A minibinder against Legionella BioD

The binder covers a largely helical surface of BioD, the ATP-dependent dethiobiotin synthetase of Legionella. The helices offer aromatic and aliphatic side chains interspersed with acidic ones, and they are bordered by short strands and by loops, one of which carries lysines.

Target sequence: MKRFFITGTDTDCGKTYATCSLLDTLNQRQNKAIGLKPVATGCVEQNGQLYSEDALLIQENNRNQTLNINKWSFKPPVSPHIAAKEAGTLITTGDIIRFCNSEPFQNNDIMLIEGAGGLLVPFNEEETWVDFLRQTAIPVIVVVGMRLGCINHALMTAEVLRANQIECAGWIANCLDNNMLYLKENLSIITTKMNMPRLATIPYKGKVTGLSEQSMLQAC

Starting binder sequence: SDYFAQFGTRADLSDLISRLERKRDNIKEAIASGKSPSLSPEQLQGSLAIVQRLIARAKAERKRRFGN

Folding the sequences together gives this model.
Amino acid sequence: MKRFFITGTDTDCGKTYATCSLLDTLNQRQNKAIGLKPVATGCVEQNGQLYSEDALLIQENNRNQTLNINKWSFKPPVSPHIAAKEAGTLITTGDIIRFCNSEPFQNNDIMLIEGAGGLLVPFNEEETWVDFLRQTAIPVIVVVGMRLGCINHALMTAEVLRANQIECAGWIANCLDNNMLYLKENLSIITTKMNMPRLATIPYKGKVTGLSEQSMLQAC
Amino acid sequence: SDYFAQFGTRADLSDLISRLERKRDNIKEAIASGKSPSLSPEQLQGSLAIVQRLIARAKAERKRRFGN
Repeated sequence: MKRFFITGTDTDCGKTYATCSLLDTLNQRQNKAIGLKPVATGCVEQNGQLYSEDALLIQENNRNQTLNINKWSFKPPVSPHIAAKEAGTLITTGDIIRFCNSEPFQNNDIMLIEGAGGLLVPFNEEETWVDFLRQTAIPVIVVVGMRLGCINHALMTAEVLRANQIECAGWIANCLDNNMLYLKENLSIITTKMNMPRLATIPYKGKVTGLSEQSMLQAC
Repeated sequence: SDYFAQFGTRADLSDLISRLERKRDNIKEAIASGKSPSLSPEQLQGSLAIVQRLIARAKAERKRRFGN
């Protein structure tokens, strides 16, 4: 089974839409793909229980929609470290790895693991998603929300990955604004400086196009 | 960004709504049968409520953009 970690360059980059669009595309192309959302914050409370809308949307794009793909859910829209501490919960890299290795998930060819927040967001006092990625050697897919400031955020994310020797499968251009000035020029400079392939583009109000499954799967 | 707003066509949004409606019905069946591999009855009821909210939001977006 090949695994990928989905991260975004900033808040509202469209990470969950990109994850769901990837799952839909991969499953339509005769792959067995599953999406996971292990840790979620900003969850909705119903009947004394917490639910991640992101996790429910991801689960809807899975072949088996009865599996629980979210283990840690927190109400406050804050760093997972703060949310877990307030709930009296400790989340370790080992706990996340154990959840992702749960036996029901293993009947798949491809696993997409959606992060919570950015790469350097801690889930305890000592560990971030970088620690999870270094321990698992899971390659990263970077979702870039194409809007003002996207170059800086994309290159900062890429620098964190490079500095920590984390393998990158590539990036996805999520075109969030039909009126973005100089879209082609922004795409070009990010392609040049990211030092990883652009795996796909999500057009404004569109579905994933140009997915290079070969490039994505070879990064593993 | 708004998840439902990223769907480009009425057909794509209607397909999402149909899939969410099947998810709703599967949860209702799991509640009725008492069978779920990973969720308690309380978790199933809460999941049902959230899926119904997602359906309502997706239908509202479809009506806003396409008139029905």

The binder has 68 residues. Its N-terminal loop lies against the target's Tyr17, its first helix passes over the target's Glu60, and its second helix meets the target's Tyr51, Glu53 and Leu56. All structures here are computer models, and the effects on binding are predicted from them, not measured. Each round mutates the baseline, the best binder so far.

The first round combines Gln6Gly and Gly8Ile in the N-terminal loop. Gln6 rests on the target's Tyr17 and hydrogen-bonds to it and to Asn174, while Gly8 pairs backbone to backbone with the target's Lys205. The modelled interface deteriorates sharply, and the variant cannot be placed reliably. Losing the glutamine or crowding the glycine's position could each unsettle the loop.

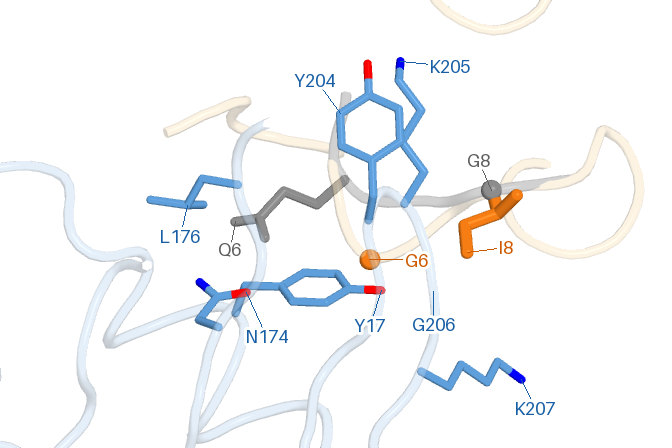
Gln6Gly and Gly8Ile laid onto the baseline's pose near the target's Tyr17, Asn174 and Lys205, with old side chains gray, new ones orange and target residues blue. The close-ups each come from a single predicted structure, whose polar contacts are dashed; some don't hold up in repeat predictions, and the text doesn't count them.

Next come Leu16Ala in the first helix and Ser47Asn in the second, where the old residues only graze the target's Glu60 and Tyr51, respectively. The modelled interface is essentially unchanged, and the baseline stays. Asn47 now leans on Tyr51 and Ala16 has no lasting contact, so the two effects are either small or offsetting.

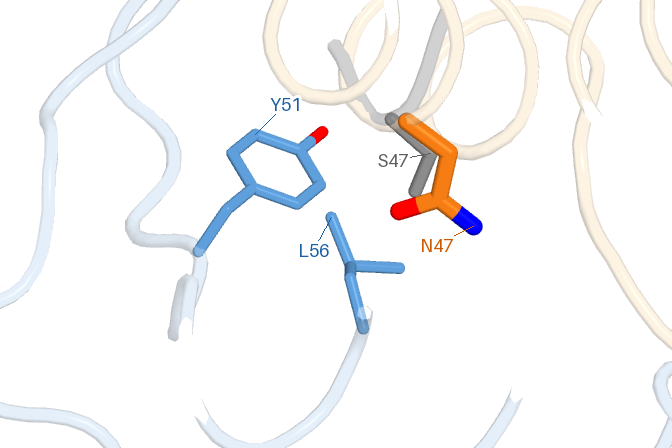
Ser47Asn beside the target's Tyr51 and Leu56.

Ser47Gln alone replaces the same serine at the fringe of the target's Tyr51. The modelled interface improves greatly, and the variant becomes the baseline. Gln47 lies against both Tyr51 and Leu56 of the target. One methylene longer than asparagine, it probably has the reach to cover surface that shorter side chains leave open.

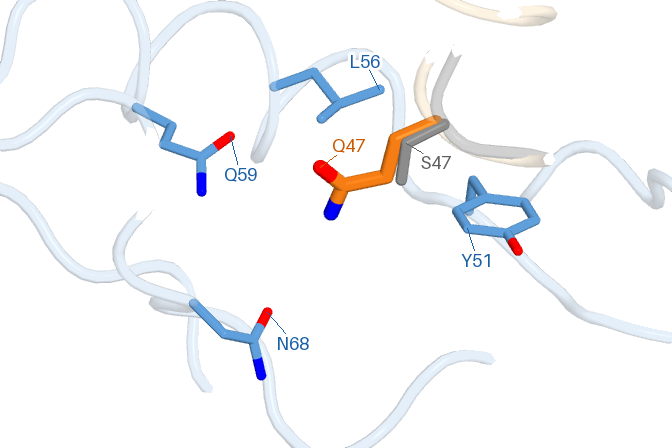
Ser47Gln among the target's Tyr51, Leu56, Gln59 and Asn68.

Asp12Glu lengthens a first-helix residue that forms a salt bridge with the target's Lys207. The modelled interface deteriorates, so aspartate stays. Glu12 touches the lysine without pairing with its charge, and the binder also loses packing on the target's Glu60 and Asn68. The shorter acid seems to fit the spacing better.

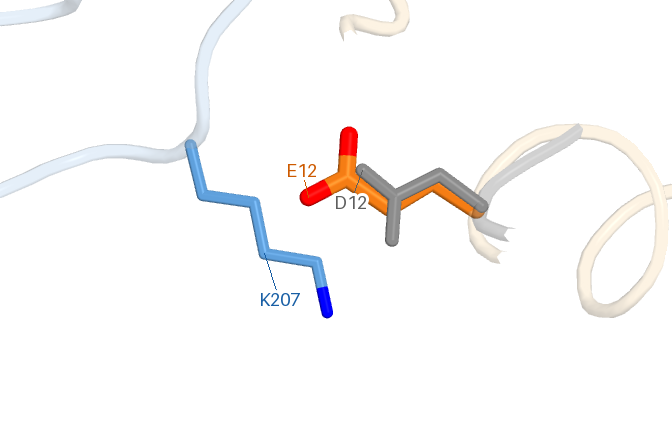
Asp12Glu next to the target's Lys207.

The fifth round pairs Tyr3Met with Asn26Tyr. Tyr3 nestles among the target's Thr16, Tyr17, Cys20 and Leu57, whereas Asn26, in the first helix, merely brushes its Gln65 and Thr66. A severe deterioration follows, leaving the model with no dependable placement for the binder. Loss of the well-seated ring is a plausible cause, though the added bulk at position 26 may contribute.

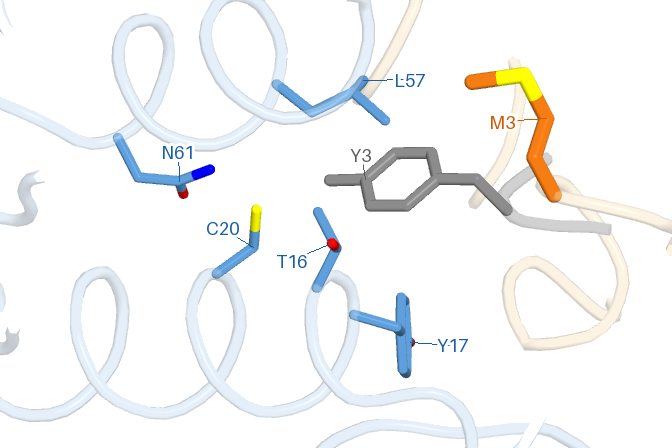
Tyr3Met among the target's Thr16, Tyr17, Cys20 and Leu57.

Ile50Leu shifts the branch point of a second-helix side chain that sits on the target's Val44, Tyr51 and Leu56. This worsens the modelled interface and is dropped. Leu50 keeps those partners and adds the target's Glu53, and the binder's Val51 and Leu54 reach Leu56, but Gln47 loses touch with it. The fit around Leu56 apparently matters more than added contact.

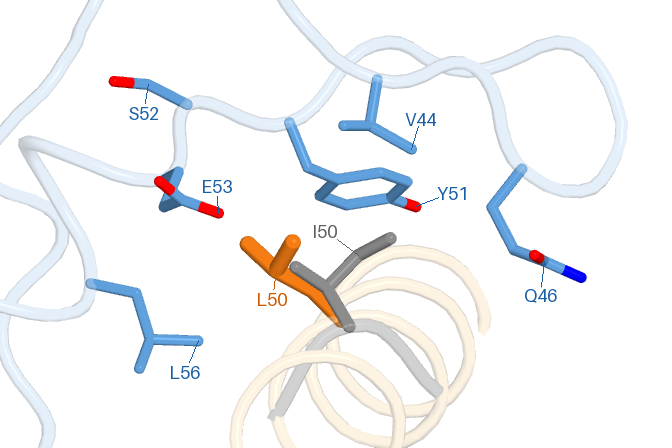
Ile50Leu with the target's Val44, Tyr51, Glu53 and Leu56.

Leu16Lys puts a positive charge where leucine has no stable partner on the target. The modelled interface improves, and the mutation is carried forward. Lys16 forms a salt bridge with the target's Glu60. Elsewhere the binder's Phe4 settles on the target's Leu57, and the binder's Lys23 gives up a hydrogen bond to the target's Gln65 backbone. In this baseline, the new charge pair probably helps.

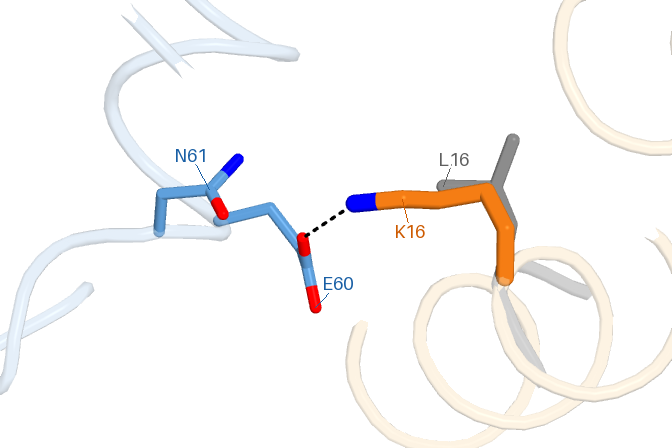
Leu16Lys near the target's Glu60 and Asn61.

Tyr3Phe and Lys23Arg are tried together. The first removes the hydroxyl from the ring beside the target's Tyr17, and the second replaces a first-helix lysine that hydrogen-bonds to the target's Gln59 and lies on Glu60. The modelled interface deteriorates markedly. Phe3 retains the tyrosine's packing, while Arg23 keeps the hydrogen bond but packs against Gln59 and Gln65 instead of Glu60. Either that shift or the missing hydroxyl could be responsible.

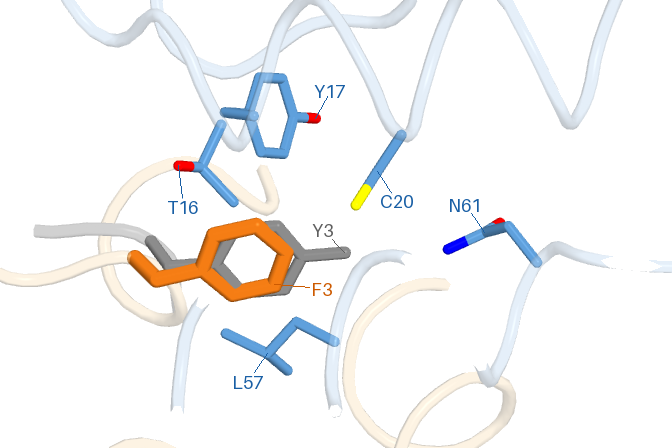
Tyr3Phe with the target's Thr16, Tyr17, Cys20, Leu57 and Asn61.

Phe7Arg exchanges a loop ring that rests on the target's Tyr17 for a charged side chain. The result is a poorer modelled interface. Arg7 still touches Tyr17, so the contacts offer no clear explanation, although a flexible cation may cover the ring less well.

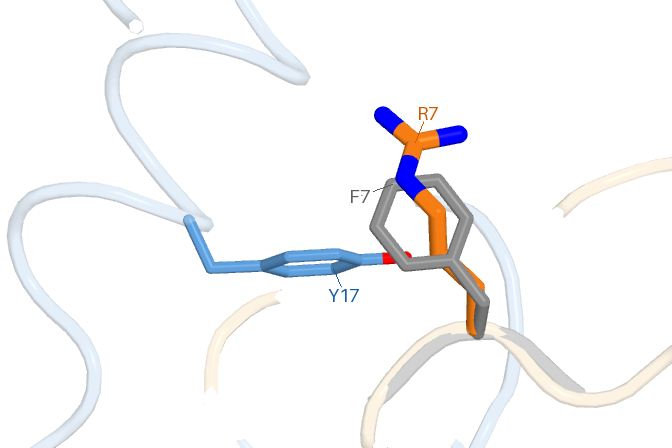
Phe7Arg against the target's Tyr17.

The tenth round makes Gln6Glu and Phe7Tyr. Both old residues contact the target's Tyr17, and Gln6 also bonds to its Asn174. Here the modelled interface deteriorates. The new side chains preserve these contacts, but the backbone hydrogen bond from the binder's Ala5 to the target's Lys205 disappears, suggesting that even similar shapes can disturb the loop.

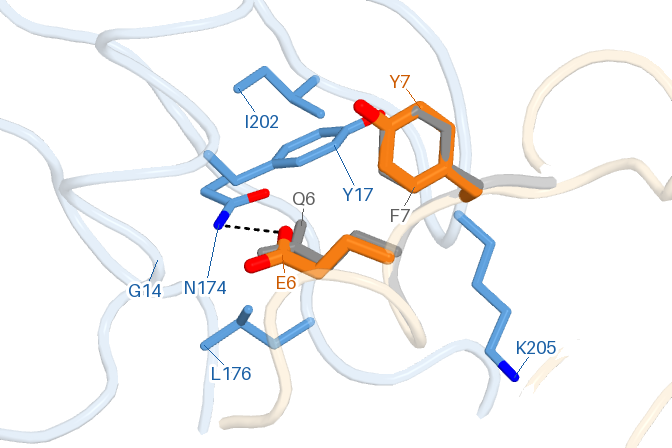
Gln6Glu and Phe7Tyr near the target's Tyr17, Asn174 and Lys205.

Lys16Arg and Arg19Ala alter neighbouring turns of the first helix. Both old residues form salt bridges with the target's Glu60, and Arg19 also pairs with its Asp24 and hydrogen-bonds to its Asn61. The modelled interface becomes far worse. Arg16 and Ala19 scarcely reach the target, and losing these charge pairs together is the likely cost, though neither mutation can be blamed alone.

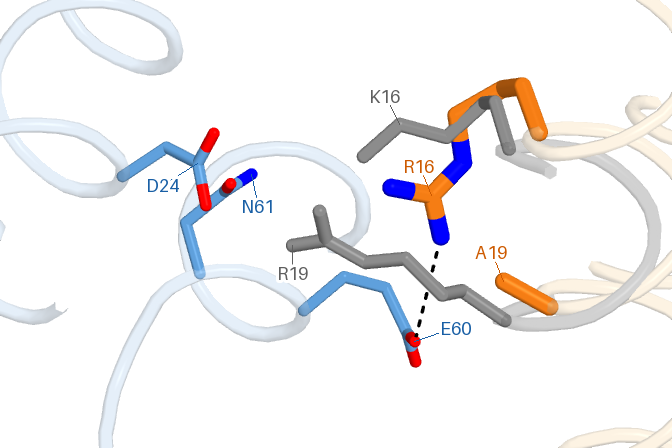
Lys16Arg and Arg19Ala facing the target's Asp24, Glu60 and Asn61.

Tyr3Trp enlarges the ring held by the target's Thr16, Tyr17, Cys20 and Leu57, while Lys23Arg again replaces the lysine on its Gln59 and Glu60. The deterioration in the model is large. Trp3 keeps only Tyr17 and Leu57, Arg23 turns to the target's Gln65, and the binder's Ala5 loses its backbone bond. The indole may be too big, but Arg23, shared with the Tyr3Phe variant, is equally suspect.

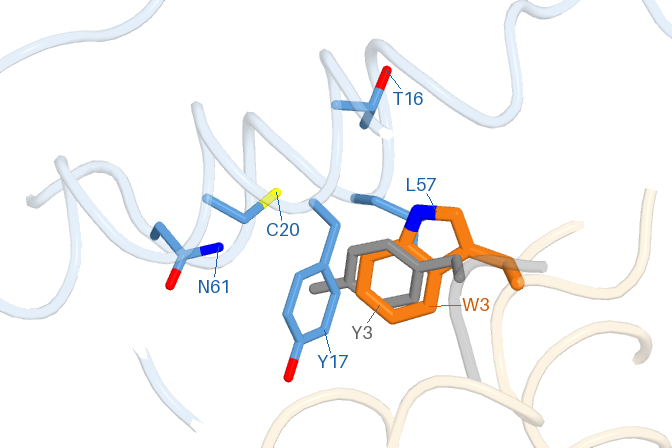
Tyr3Trp among the target's Thr16, Tyr17, Cys20 and Leu57.

Lys16Ala alone trims the lysine paired with the target's Glu60. The modelled interface deteriorates steeply, and lysine is retained. Ala16 hardly reaches the glutamate, which suggests that this baseline relies on the salt bridge. The size of the loss is unexplained, given that alanine is tolerated alongside Asn47 in the second round.

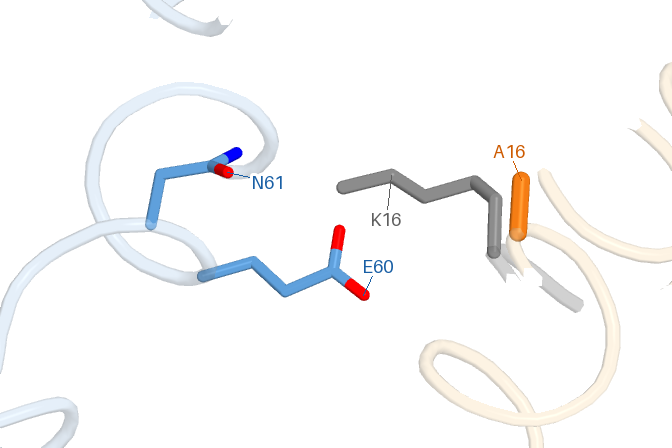
Lys16Ala near the target's Glu60 and Asn61.

Lys23Phe is then combined with Arg57Lys. Lys23 contacts the target's Gln59 and Glu60, and the binder's Arg57, in the second helix, pairs with the target's Glu53. The modelled interface improves, and both mutations enter the baseline. Lys57 preserves the salt bridge, while Phe23 trades a hydrogen bond for packing across the target's Leu56, Gln59, Glu60 and Gln65. The binder's Asn26 also bonds to Gln65, and its Val51 meets Leu56. A ring plausibly suits the leucine and the carbon stems of the polar residues, though its contribution is not isolated.

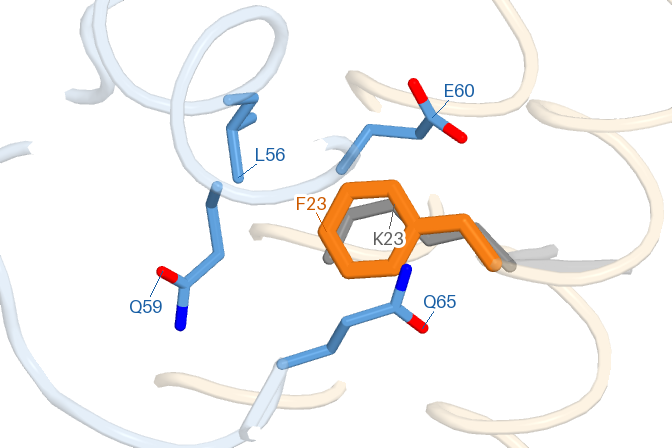
Lys23Phe with the target's Leu56, Gln59, Glu60 and Gln65.

Glu42Leu changes a second-helix residue that bonds to the target's Tyr51 through its backbone. The modelled interface holds level, and the mutation is not adopted. Leu42 keeps that bond, which needs no particular side chain, and touches the target's Gln49 to no evident benefit.

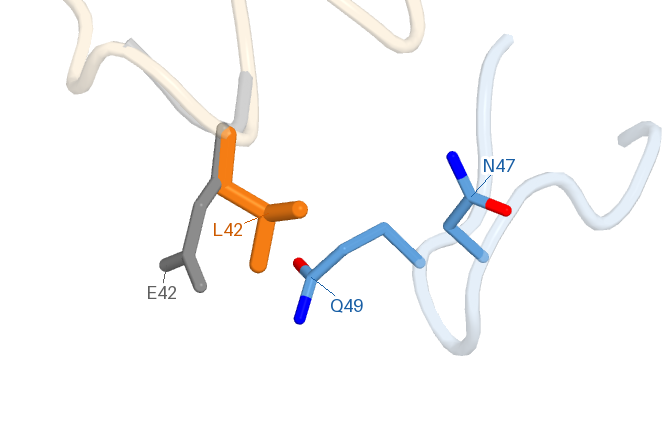
Glu42Leu beside the target's Asn47 and Gln49.

Arg19Lys shortens the cation that engages the target's Asp24, Glu60 and Asn61. There is no appreciable change in the modelled interface, so arginine stays. Lys19 still pairs with Asp24 and lies on Glu60, and new packing by the binder's Asp12 and Ile50 may offset the lost polar bonds.

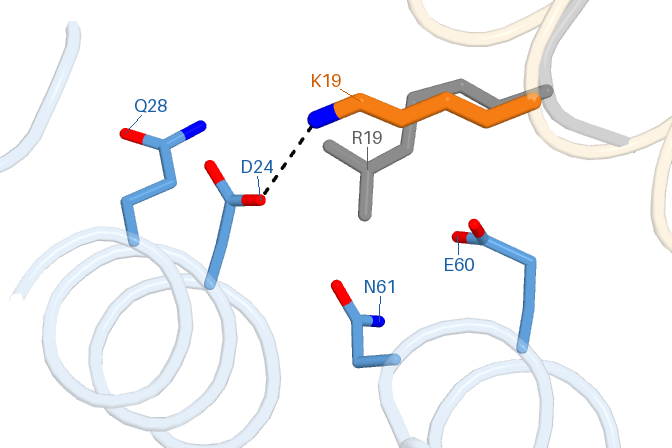
Arg19Lys near the target's Asp24, Gln28, Glu60 and Asn61.

Arg19Asn removes the charge from that same link to the target's Asp24, Glu60 and Asn61. The modelled interface neither improves nor deteriorates, and the baseline stands. Asn19 makes only glancing contact with Glu60, so the arginine's network appears dispensable in this design.

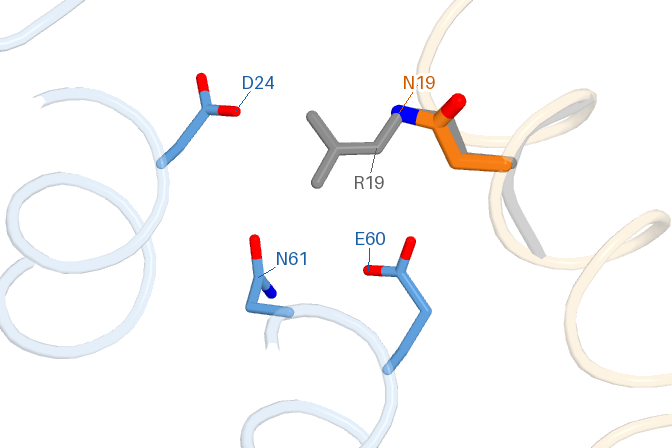
Arg19Asn facing the target's Asp24, Glu60 and Asn61.

Lys16Glu reverses the charge of the lysine that pairs with the target's Glu60. The modelled interface comes out about even, and lysine is kept. Glu16 sits close to a like charge, so the contacts do not explain this tolerance. Perhaps the baseline with Phe23 and Lys57 depends less on the salt bridge than its predecessor does.

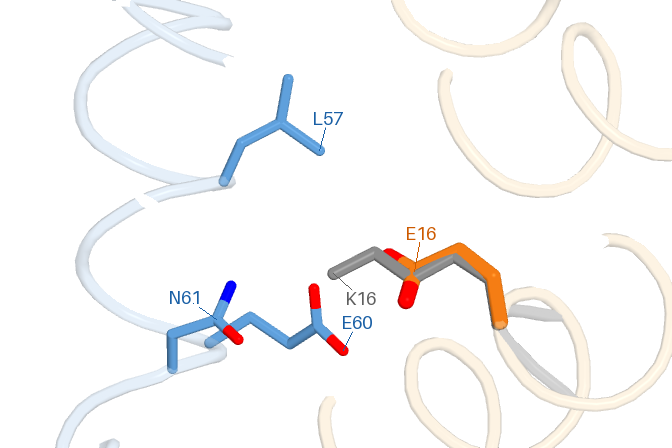
Lys16Glu near the target's Leu57, Glu60 and Asn61.

The best design carries Leu16Lys, Lys23Phe, Ser47Gln and Arg57Lys. Its interface is modelled with confidence and is predicted to be far better than the starting one.

Final binder sequence: SDYFAQFGTRADLSDKISRLERFRDNIKEAIASGKSPSLSPEQLQGQLAIVQRLIAKAKAERKRRFGN

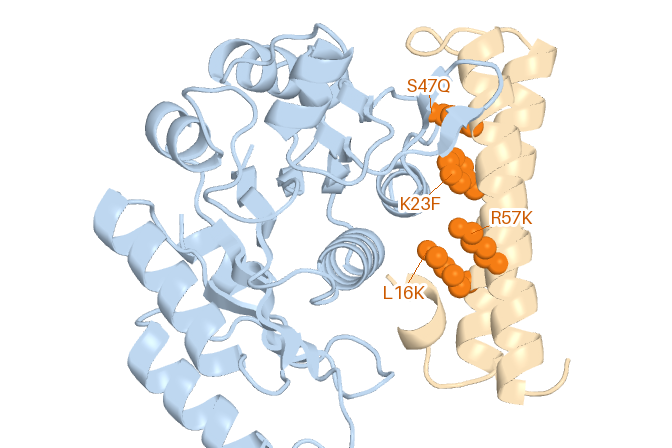
The final complex, with the target pale blue, the binder pale orange and the side chains that differ from the start as orange spheres.

The predictions favor a binder that closely covers the target's Tyr51 and Leu56, with the reach of glutamine at binder position 47 and isoleucine in preference to leucine at 50. They also favor phenylalanine at 23, tested together with lysine at 57 opposite the target's Glu53. In the binder's N-terminal loop they favor keeping Tyr3, Gln6, Phe7 and Gly8, although only Phe7 is tested alone, and at position 12 the short aspartate suits the target's Lys207.

Near the target's Glu60, lysine at binder position 16 helps in one setting, yet with Phe23 and Lys57 present either its positive charge or that of Arg19 can go. The changes to avoid, by these predictions, are remodelling the loop, giving up the salt bridges at 16 and 19 together and, less certainly, placing arginine at 23.